# Side-chain swaps in an antibody against a DUF2470 protein

The target is a DUF2470 domain-containing protein from an unclassified Picosynechococcus. Its site is mostly helical and mixes charged, polar and hydrophobic side chains.

Target sequence, possibly one domain of the protein: MSEIITSAVSDRICNHMNKDHGDAVLLYAKHFGQCHRAEAAKMLSLDETGMALEVTDTTGTEAVRIPFPKTLANAKEAHTVLVEMMQAAQGNPT

Starting antibody Fv: VH: EVQLVQSGAEVKKPGESLKISCKGSGYSSTDYSFGWVRQMPGKGLEWMGIIDVDFSTIRYSPSFQGQVTISADKSITTAYLQWSSLKASDTAMYYCARLDDNWDGRSLHWGQGTLVTVSS VL: DIVMTQTPLSSPVTLGQPASISCRSSQSLLDEYGINDLYWLQQRPGQPPRLLIYEGSNRDSGVPDRFSGSGAGTDFTLKISRVEAEDVGVYYCMQDLQWPYTFGGGTKVEIK

Predicted complex (target, then binder):
Amino acid sequence: MSEIITSAVSDRICNHMNKDHGDAVLLYAKHFGQCHRAEAAKMLSLDETGMALEVTDTTGTEAVRIPFPKTLANAKEAHTVLVEMMQAAQGNPT
Amino acid sequence: EVQLVQSGAEVKKPGESLKISCKGSGYSSTDYSFGWVRQMPGKGLEWMGIIDVDFSTIRYSPSFQGQVTISADKSITTAYLQWSSLKASDTAMYYCARLDDNWDGRSLHWGQGTLVTVSS
Amino acid sequence: DIVMTQTPLSSPVTLGQPASISCRSSQSLLDEYGINDLYWLQQRPGQPPRLLIYEGSNRDSGVPDRFSGSGAGTDFTLKISRVEAEDVGVYYCMQDLQWPYTFGGGTKVEIK
């Protein structure tokens, strides 16, 4: 059974995304967060409705909230949505 | 239950090419991250590389960078390991593995192995 | 790369007696969320590796409770409380804290 999104599950997902998929996190910031000058991004947390990113450019670092296109039921659905968002940002400019 | 089924044993000569496969099955998710692990005869285990098909990322261990190609076909849930020119030192057992630690809880699954023998 | 050092290299054990295997990493395996990114694997003769322990101490599904993992940071231990004939094989620790993921050199457990 896939886990509901507690703070512990959020931390595990963020660690994975930051460790293994940093380019995707940056893409979320640029495409959905409108942070066009971003040079780096880190996922700080997520919940059922969105994710919080730490976005860095030449002027500094700021937190950005990006909503999900739907309310997530569990960790498996977070994976699906994050993959879909990455694909949308890559192949389908806003 | 997750199963990883690898292609059969290979006997090759130096200089020949080879592509071996690992087919995953038995899970309800589309999340596929495959790795390849080499075990030389009588030796330990070493990661060669890992591919995450959904995020389209590939990572190679430094000693394997440029020595092999890792790829995947998501439509048939299959990962590949490929050499353009085999060497005798490539004689080894090759395992595929799936390390899944964020979406369905922690798990590590192993294929049965593919023995590759490269000799004159 | 994180170097993983296992001791002993070989552990001959009388049936029913305990075995203890040590793994030391060249840097802490504790991630920023307080989880040790350390696995223990078993490879029986002629078989692929099998997951025993993840996160340093959590037993994988179907693994007998005579296997236990302990330790944190740079020092980890796998214990078999009562070695059985089926426990013969080589045991590896592995880290996935950072790429490339690395294994220990292995410890052969055998019945004397």
């Amino acid at each position: 059974m896939s886990e509901i999104i507690t703070s512990a599950v959020s931390d595990r997902i963020c660690n994975h995304m930051n460790k293994d998929h940093g380019d995707a996190v940056l893409l979320y910031a640029k495409h959905f967060g409108q942070c066009h000058r971003a040079e780096a991004a880190k996922m700080l947390s997520l919940d059922e409705t969105g994710m919080a990113l730490e976005v860095t450019d030449t002027t500094g670092t700021e937190a950005v909230r990006i909503p999900f296109p739907k309310t997530l039921a569990n960790a498996k659905e977070a994976h699906t949505v994050l993959v879909e968002m990455m694909q949308a940002a890559q192949g389908n400019p806003t | 239950e997750v199963q990883l089924v690898q292609s059969g044993a290979e006997v090759k000569k130096p200089g020949e090419s080879l592509k071996i496969s690992c087919k995953g099955s038995g899970y309800s998710s589309t999340d596929y991250s495959f790795g390849w692990v080499r075990q030389m005869p009588g030796k330990g285990l070493e990661w060669m590389g890992i591919i995450d098909v959904d995020f389209s990322t590939i990572r190679y261990s430094p000693s394997f960078q440029g020595q092999v190609t890792i790829s995947a076909d998501k439509s048939i849930t299959t990962a590949y390991l490929q050499w353009s020119s085999l060497k005798a030192s490539d004689t080894a057992m090759y395992y595929c593995a799936r390390l899944d630690d964020n979406w369905d809880g922690r798990s590590l699954h192993w294929g049965q192995g593919t023995l590759v023998t490269v000799s004159s | 790369d994180i170097v993983m050092t296992q001791t002993p290299l070989s552990s001959p054990v009388t049936l029913g007696q305990p075995a203890s295997i040590s793994c030391r990493s060249s840097q802490s395996l504790l991630d920023e969320y307080g989880i040790n990114d350390l696995y223990w694997l078993q490879q029986r003769p002629g078989q692929p590796p099998r997951l025993l322990i993840y996160e340093g101490s959590n037993r994988d599904s179907g693994v007998p409770d005579r296997f236990s993992g302990s330790g944190a940071g740079t020092d980890f231990t796998l214990k078999i409380s009562r070695v059985e004939a089926e426990d013969v094989g080589v045991y590896y620790c592995m880290q996935d804290l950072q790429w490339p993921y690395t294994f220990g050199g292995g410890t052969k457990v055998e019945i004397k």

All structures here, and the direction of every change in binding, come from computation and have not been checked by experiment. Antibody residues carry H: for the heavy chain or L: for the light chain, while target residues have no prefix. Numbering is sequential along each chain. Each candidate is built from and compared with the current lead, initially the starting design.

1. Problem: What happens with H:p.Asn102Tyr in CDR-H3 and L:p.Asp96Trp in CDR-L3? Solution: The pair is predicted to impair binding and is dropped. In the current lead, H:Asn102 rests against Arg12 and hydrogen-bonds to His16, while the backbone of L:Asp96 bonds to Lys19. The larger rings may not fit, but the candidate cannot be placed reliably, so the cause remains open.

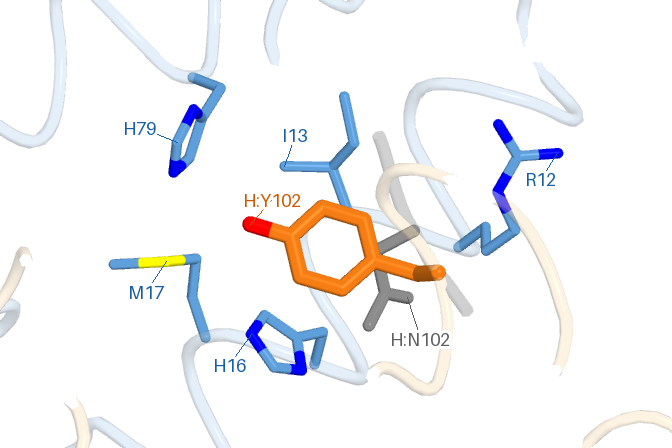
H:p.Asn102Tyr near Arg12 and His16, with the old side chain gray, the new one orange and target residues blue. These views use one predicted model apiece and draw its polar contacts as dashes; the text follows the consensus of the predictions, so the two can differ.

2. Problem: How does H:p.Phe55Asn in CDR-H2 fare alongside H:p.Asn102Ser? Solution: This candidate is predicted to be very harmful, and the current lead stays. H:Phe55 sits against Met17, His21, Ala24, Leu82, Val83 and Met86, a largely hydrophobic patch that a small, polar asparagine probably covers poorly. The new contacts are uncertain, however, and the serine may contribute.

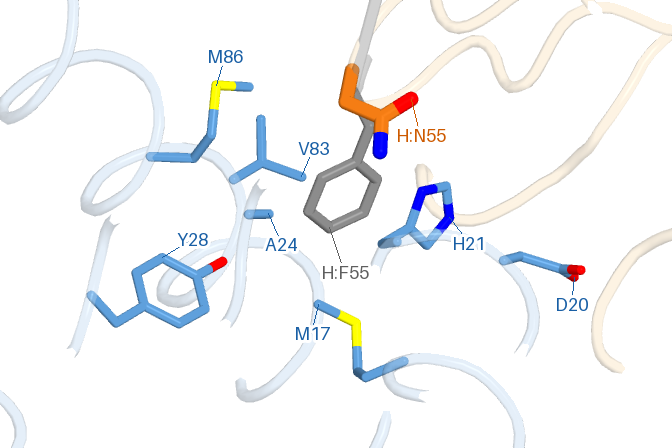
H:p.Phe55Asn, overlaid on the earlier design's pose, near Met17, Val83 and Met86.

3. Problem: What about H:p.Phe55Leu with L:p.Glu32Lys in CDR-L1? Solution: Binding is predicted to be severely impaired, so neither swap is kept. Leucine is hydrophobic but lacks phenylalanine's broad ring. Lysine puts a positive charge where L:Glu32 forms a salt bridge with Lys42. Either could explain the loss, and there is no dependable model of the new interface.

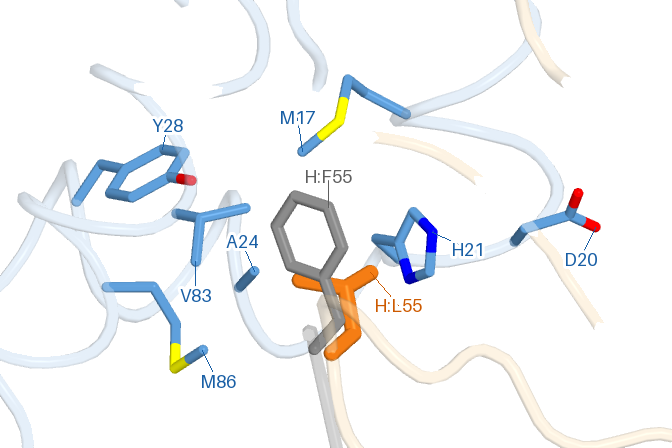
H:p.Phe55Leu, overlaid on the earlier design's pose, near Met17, His21 and Val83.

4. Problem: What follows from H:p.Asn102Gln and the CDR-L1 swap L:p.Tyr33Asn? Solution: They are predicted to be harmless but offer no clear gain, so the current lead stands. Glutamine still touches Arg12 and His16, trading the His16 hydrogen bond for a backbone bond to Arg12. L:Asn33 loses the tyrosine's contact with Asn15 but stays against Asp11 and bonds to its backbone. These exchanges may roughly cancel.

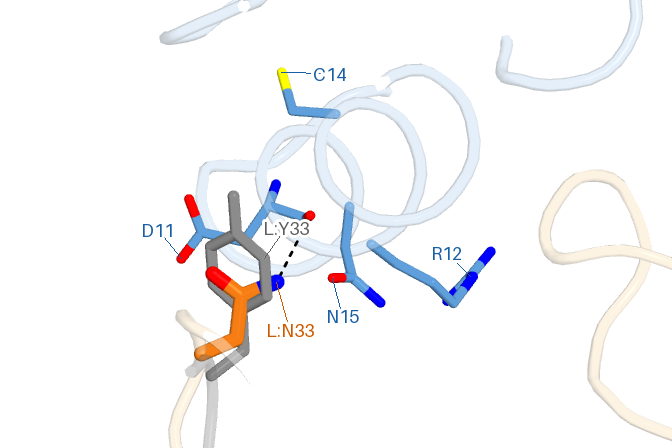
L:p.Tyr33Asn beside Asp11 and Asn15.

5. Problem: How does CDR-H3 respond to H:p.Asp100Glu and H:p.Asn102Asp? Solution: Predicted binding is about the same, and the pair is set aside. Neither acid at H:100 touches the target consistently. H:Asp102 keeps the Arg12 contact but loses His16, while H:Arg59 gains a hydrogen bond to the Lys19 backbone. The asparagine's bond to His16 thus appears replaceable.

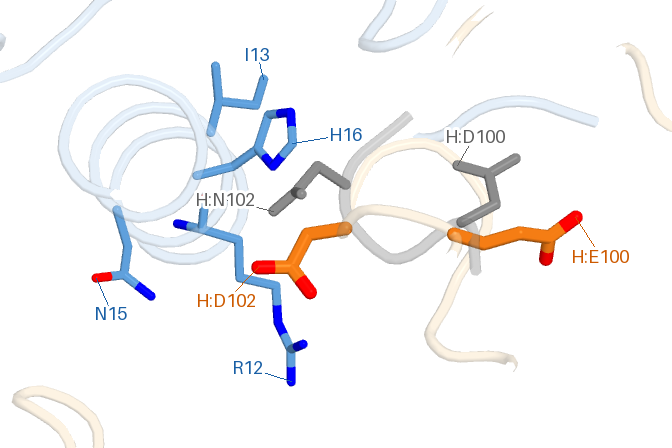
H:p.Asn102Asp and H:p.Asp100Glu, shown with Arg12 and His16.

6. Problem: What do L:p.Tyr33Val and L:p.Asp37Asn do in CDR-L1? Solution: They are predicted to improve binding, and both enter the current lead. Valine keeps the tyrosine's contacts with Asp11 and Asn15. L:Asn37 hydrogen-bonds to Lys19, whereas the aspartate has no lasting target contact, and the H:Trp103 backbone gains a bond to Arg12. These bonds may explain the gain, though this candidate does not separate the swaps.

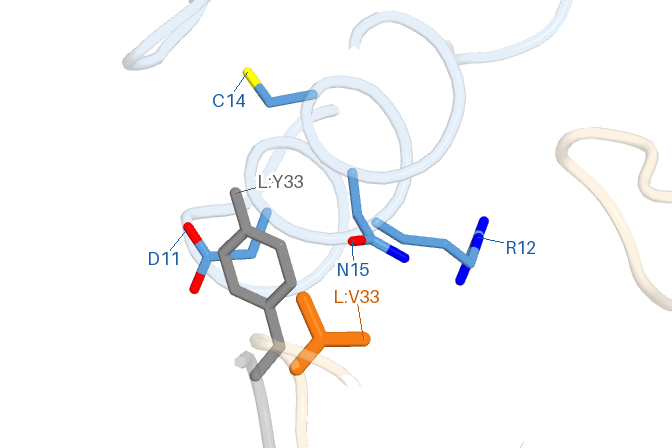
L:p.Tyr33Val beside Asp11 and Asn15.

7. Problem: What comes of combining H:p.Ser29Gln in CDR-H1 with L:p.Asp31Tyr and L:p.Asn37Tyr in CDR-L1? Solution: The trio is predicted to be helpful and becomes the current lead. Glutamine settles against Lys76, which serine only grazes. L:Tyr31 lies against Asn15 and L:Tyr37 against Lys19, each giving up a hydrogen bond to that partner. Arg12 gains contact with L:Ile35 and a salt bridge with L:Glu55, while H:Trp103 leaves Ala78. Broader packing plausibly outweighs the lost bonds.

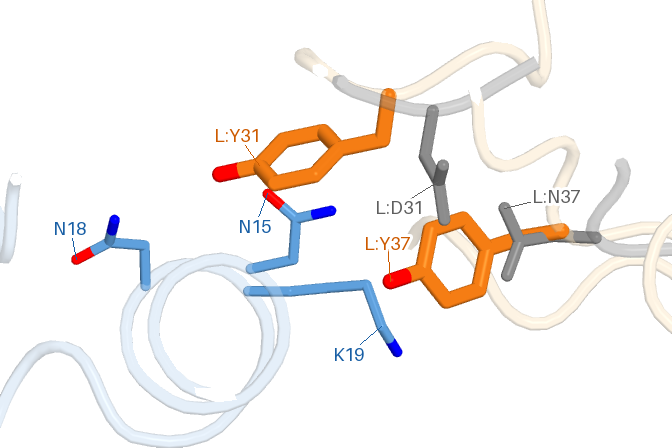
L:p.Asp31Tyr and L:p.Asn37Tyr near Asn15, Asn18 and Lys19.

8. Problem: What if L:p.Tyr31Asp alone restores the earlier residue? Solution: The reversal is predicted to be harmful, so tyrosine stays. Aspartate hydrogen-bonds to Asn15, as L:Tyr37 now does, but the ring's packing on Asn15 disappears and L:Ile35 loses Arg12. Covering this stretch of helix seems to matter more than adding hydrogen bonds, which must compete with water.

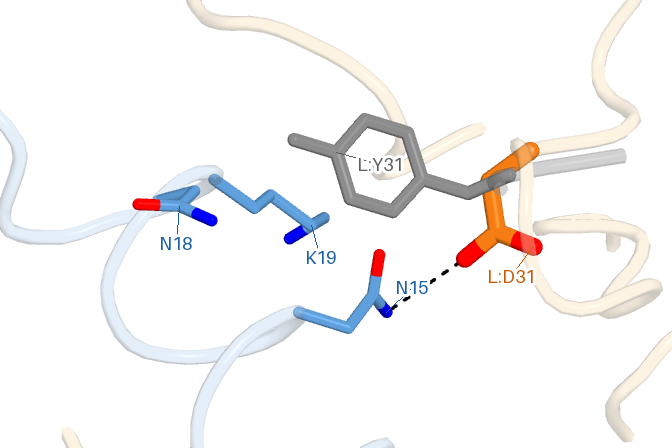
L:p.Tyr31Asp near Asn15, Asn18 and Lys19.

9. Problem: How do H:p.Asp54Thr in CDR-H2 and H:p.Asp101Tyr in CDR-H3 perform? Solution: They are predicted to impair binding and are discarded. Threonine keeps the Val83 contact but loses the hydrogen bond to His79. Tyrosine still touches His16 without bonding to it, and H:Asp31 loses its bond to His21. The missing histidine bonds may cost more than is saved by removing the H:Asp101 charge near Asp20.

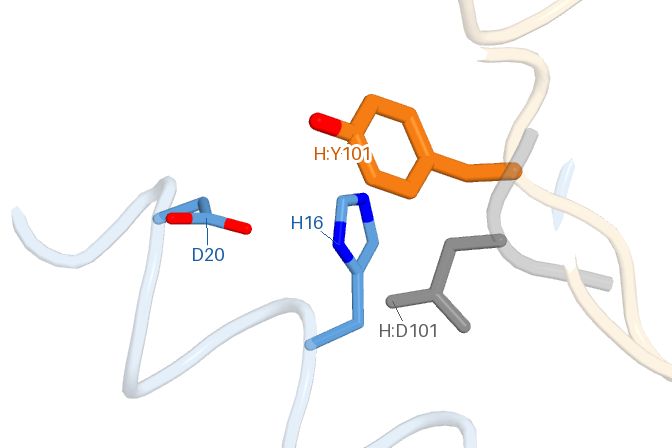
H:p.Asp101Tyr beside His16 and Asp20.

10. Problem: What is the effect of H:p.Asp31Phe in CDR-H1? Solution: Predicted binding improves, and the swap joins the current lead. Aspartate hydrogen-bonds to His16 and His21 and touches His16 and His79. Phenylalanine gives up the bonds, keeps the packing and reaches Ile13. Nearby, H:Gln29 and the H:Thr30 backbone gain hydrogen bonds to His79. The ring probably helps by burying hydrophobic surface and reseating the loop.

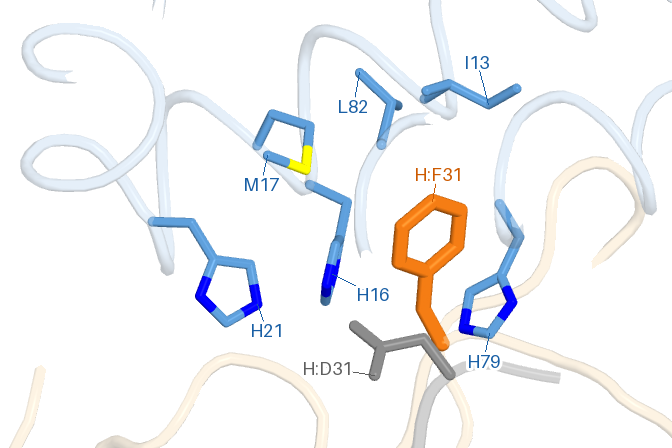
H:p.Asp31Phe among Ile13, His16, His21 and His79.

11. Problem: How does the same exchange play out in CDR-H3, as H:p.Asp101Phe? Solution: Here it is predicted to be harmful, and aspartate stays. The ring touches Arg12, Ile13 and His16 and removes the like charge near Asp20, but it cannot keep aspartate's hydrogen bond to His16. H:Gln29 also parts from His79. Extra packing apparently fails to replace the polar interaction at this position.

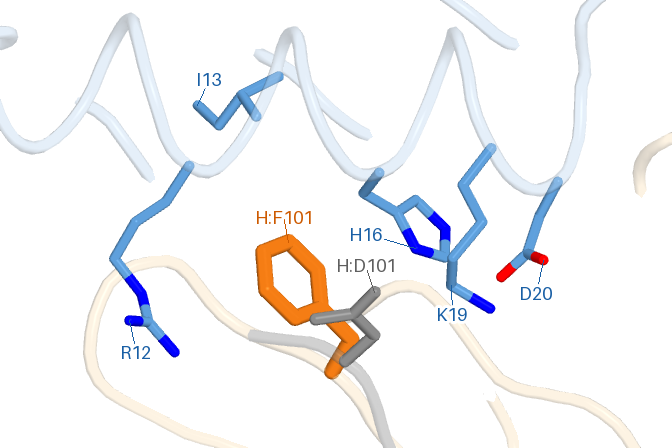
H:p.Asp101Phe near Arg12, Ile13, His16 and Asp20.

12. Problem: What does L:p.Ile35Leu change in CDR-L1? Solution: The swap is predicted to be neutral and is not carried forward. Both isomers lie against Arg12, suggesting that their branching matters little. H:Gln29 again loses His79, this time without evident cost, so that loss alone is unlikely to explain the previous result.

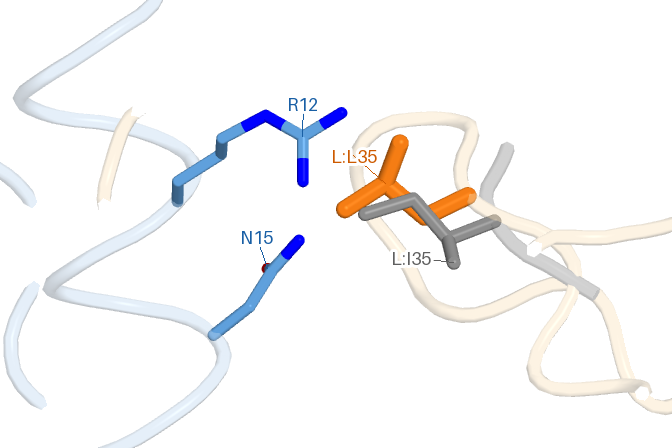
L:p.Ile35Leu beside Arg12 and Asn15.

13. Problem: Where do H:p.Arg59Lys in CDR-H2 and L:p.Glu32Asp leave the design? Solution: Binding is predicted to hold steady, leaving the current lead in place. Lysine only brushes Asp20, whereas arginine bonds to its backbone. The shorter acid keeps the Lys42 salt bridge. Elsewhere, L:Tyr37 gains a bond to Asn15 and L:Ile35 loses Arg12. Preserving both charges may be why the pair is tolerated.

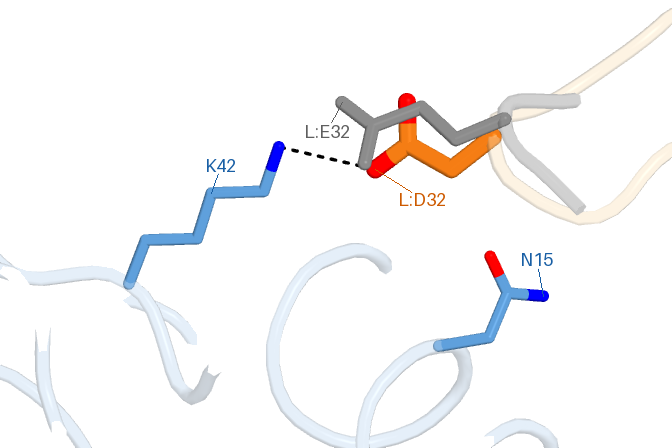
L:p.Glu32Asp near Asn15 and Lys42.

14. Problem: What happens when L:p.Val33Tyr brings back the starting residue? Solution: It is predicted to be harmless, with no clear benefit, so valine remains. Either side chain touches Asp11 and Asn15. The L:Glu32 backbone gains a bond to Asn15, while H:Gln29 loses His79 and H:Arg59 loses its bond to Asp20. This hints that candidate 6 owes more to its swap at L:37, although the surroundings now differ.

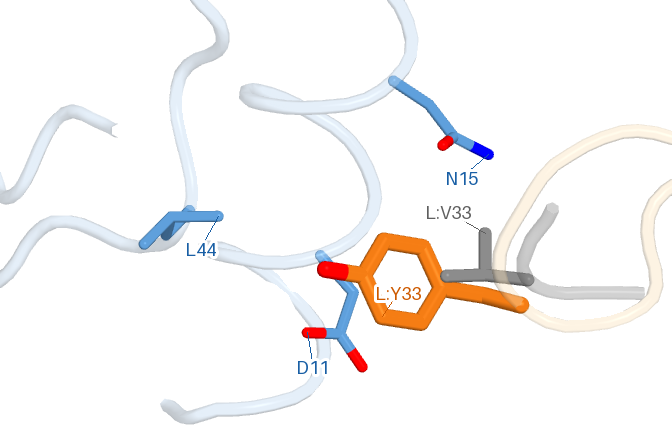
L:p.Val33Tyr near Asp11, Asn15 and Leu44.

15. Problem: What results from H:p.Asp101Tyr, L:p.Tyr31Asp and the CDR-L3 swap L:p.Leu97Glu? Solution: The combination is predicted to impair binding and is dropped. H:Tyr101 touches His16 but loses the hydrogen bond, and L:Asp31 trades packing on Asn15 and Lys19 for a bond to Asn15. Either residue at L:97 only skims Lys19, and H:Gln29 loses His79. Earlier candidates make the first two swaps the likelier causes.

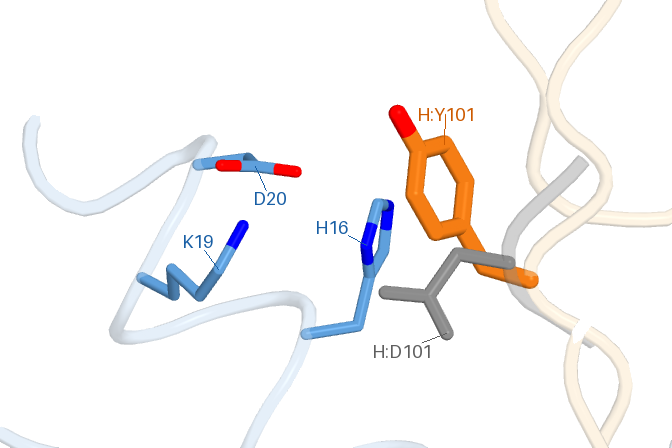
H:p.Asp101Tyr near His16, Lys19 and Asp20.

The best design overall is candidate 10, predicted to bind far better than the start. Relative to that start, it carries H:p.Ser29Gln, H:p.Asp31Phe, L:p.Asp31Tyr, L:p.Tyr33Val and L:p.Asp37Tyr.

Final antibody Fv: VH: EVQLVQSGAEVKKPGESLKISCKGSGYSQTFYSFGWVRQMPGKGLEWMGIIDVDFSTIRYSPSFQGQVTISADKSITTAYLQWSSLKASDTAMYYCARLDDNWDGRSLHWGQGTLVTVSS VL: DIVMTQTPLSSPVTLGQPASISCRSSQSLLYEVGINYLYWLQQRPGQPPRLLIYEGSNRDSGVPDRFSGSGAGTDFTLKISRVEAEDVGVYYCMQDLQWPYTFGGGTKVEIK

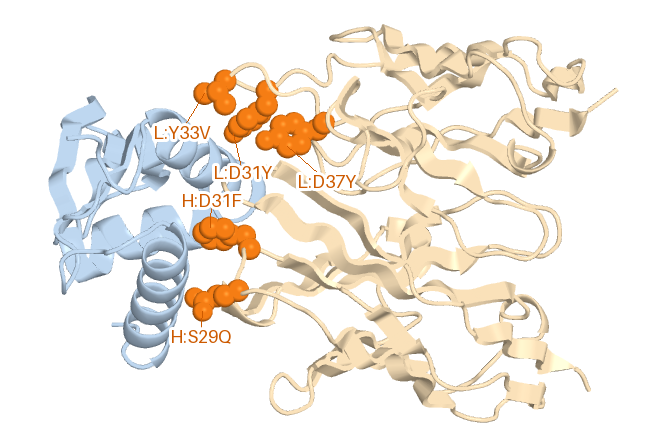
The final complex, with the target pale blue, the antibody pale orange and side chains that differ from the start as orange spheres.

So what does this target want? The predictions favor aromatic rings in particular places. Single swaps support phenylalanine at H:31, against Ile13, His16 and His79, and tyrosine at L:31, over Asn15 and Lys19. Support for H:Phe55 on the patch around Met17 and Val83, L:Tyr37 on Lys19 and H:Gln29 on Lys76 comes only from combined swaps.

Among polar contacts, the predictions favor aspartate at H:101, bonded to His16, and more tentatively H:Asp54 by His79 and an acid at L:32 facing Lys42. H:Asp52, H:Trp103 and L:Glu55 also contact the target in the final model, but are never varied.

There appears to be latitude at L:33, and for similar side chains at L:35, H:59 and H:102. The predictions argue against aromatic rings at H:101 and aspartate at position 31 of either chain. Less certainly, they discourage shrinking H:Phe55, reversing the charge at L:32, or placing bulky rings at H:102 and L:96 together.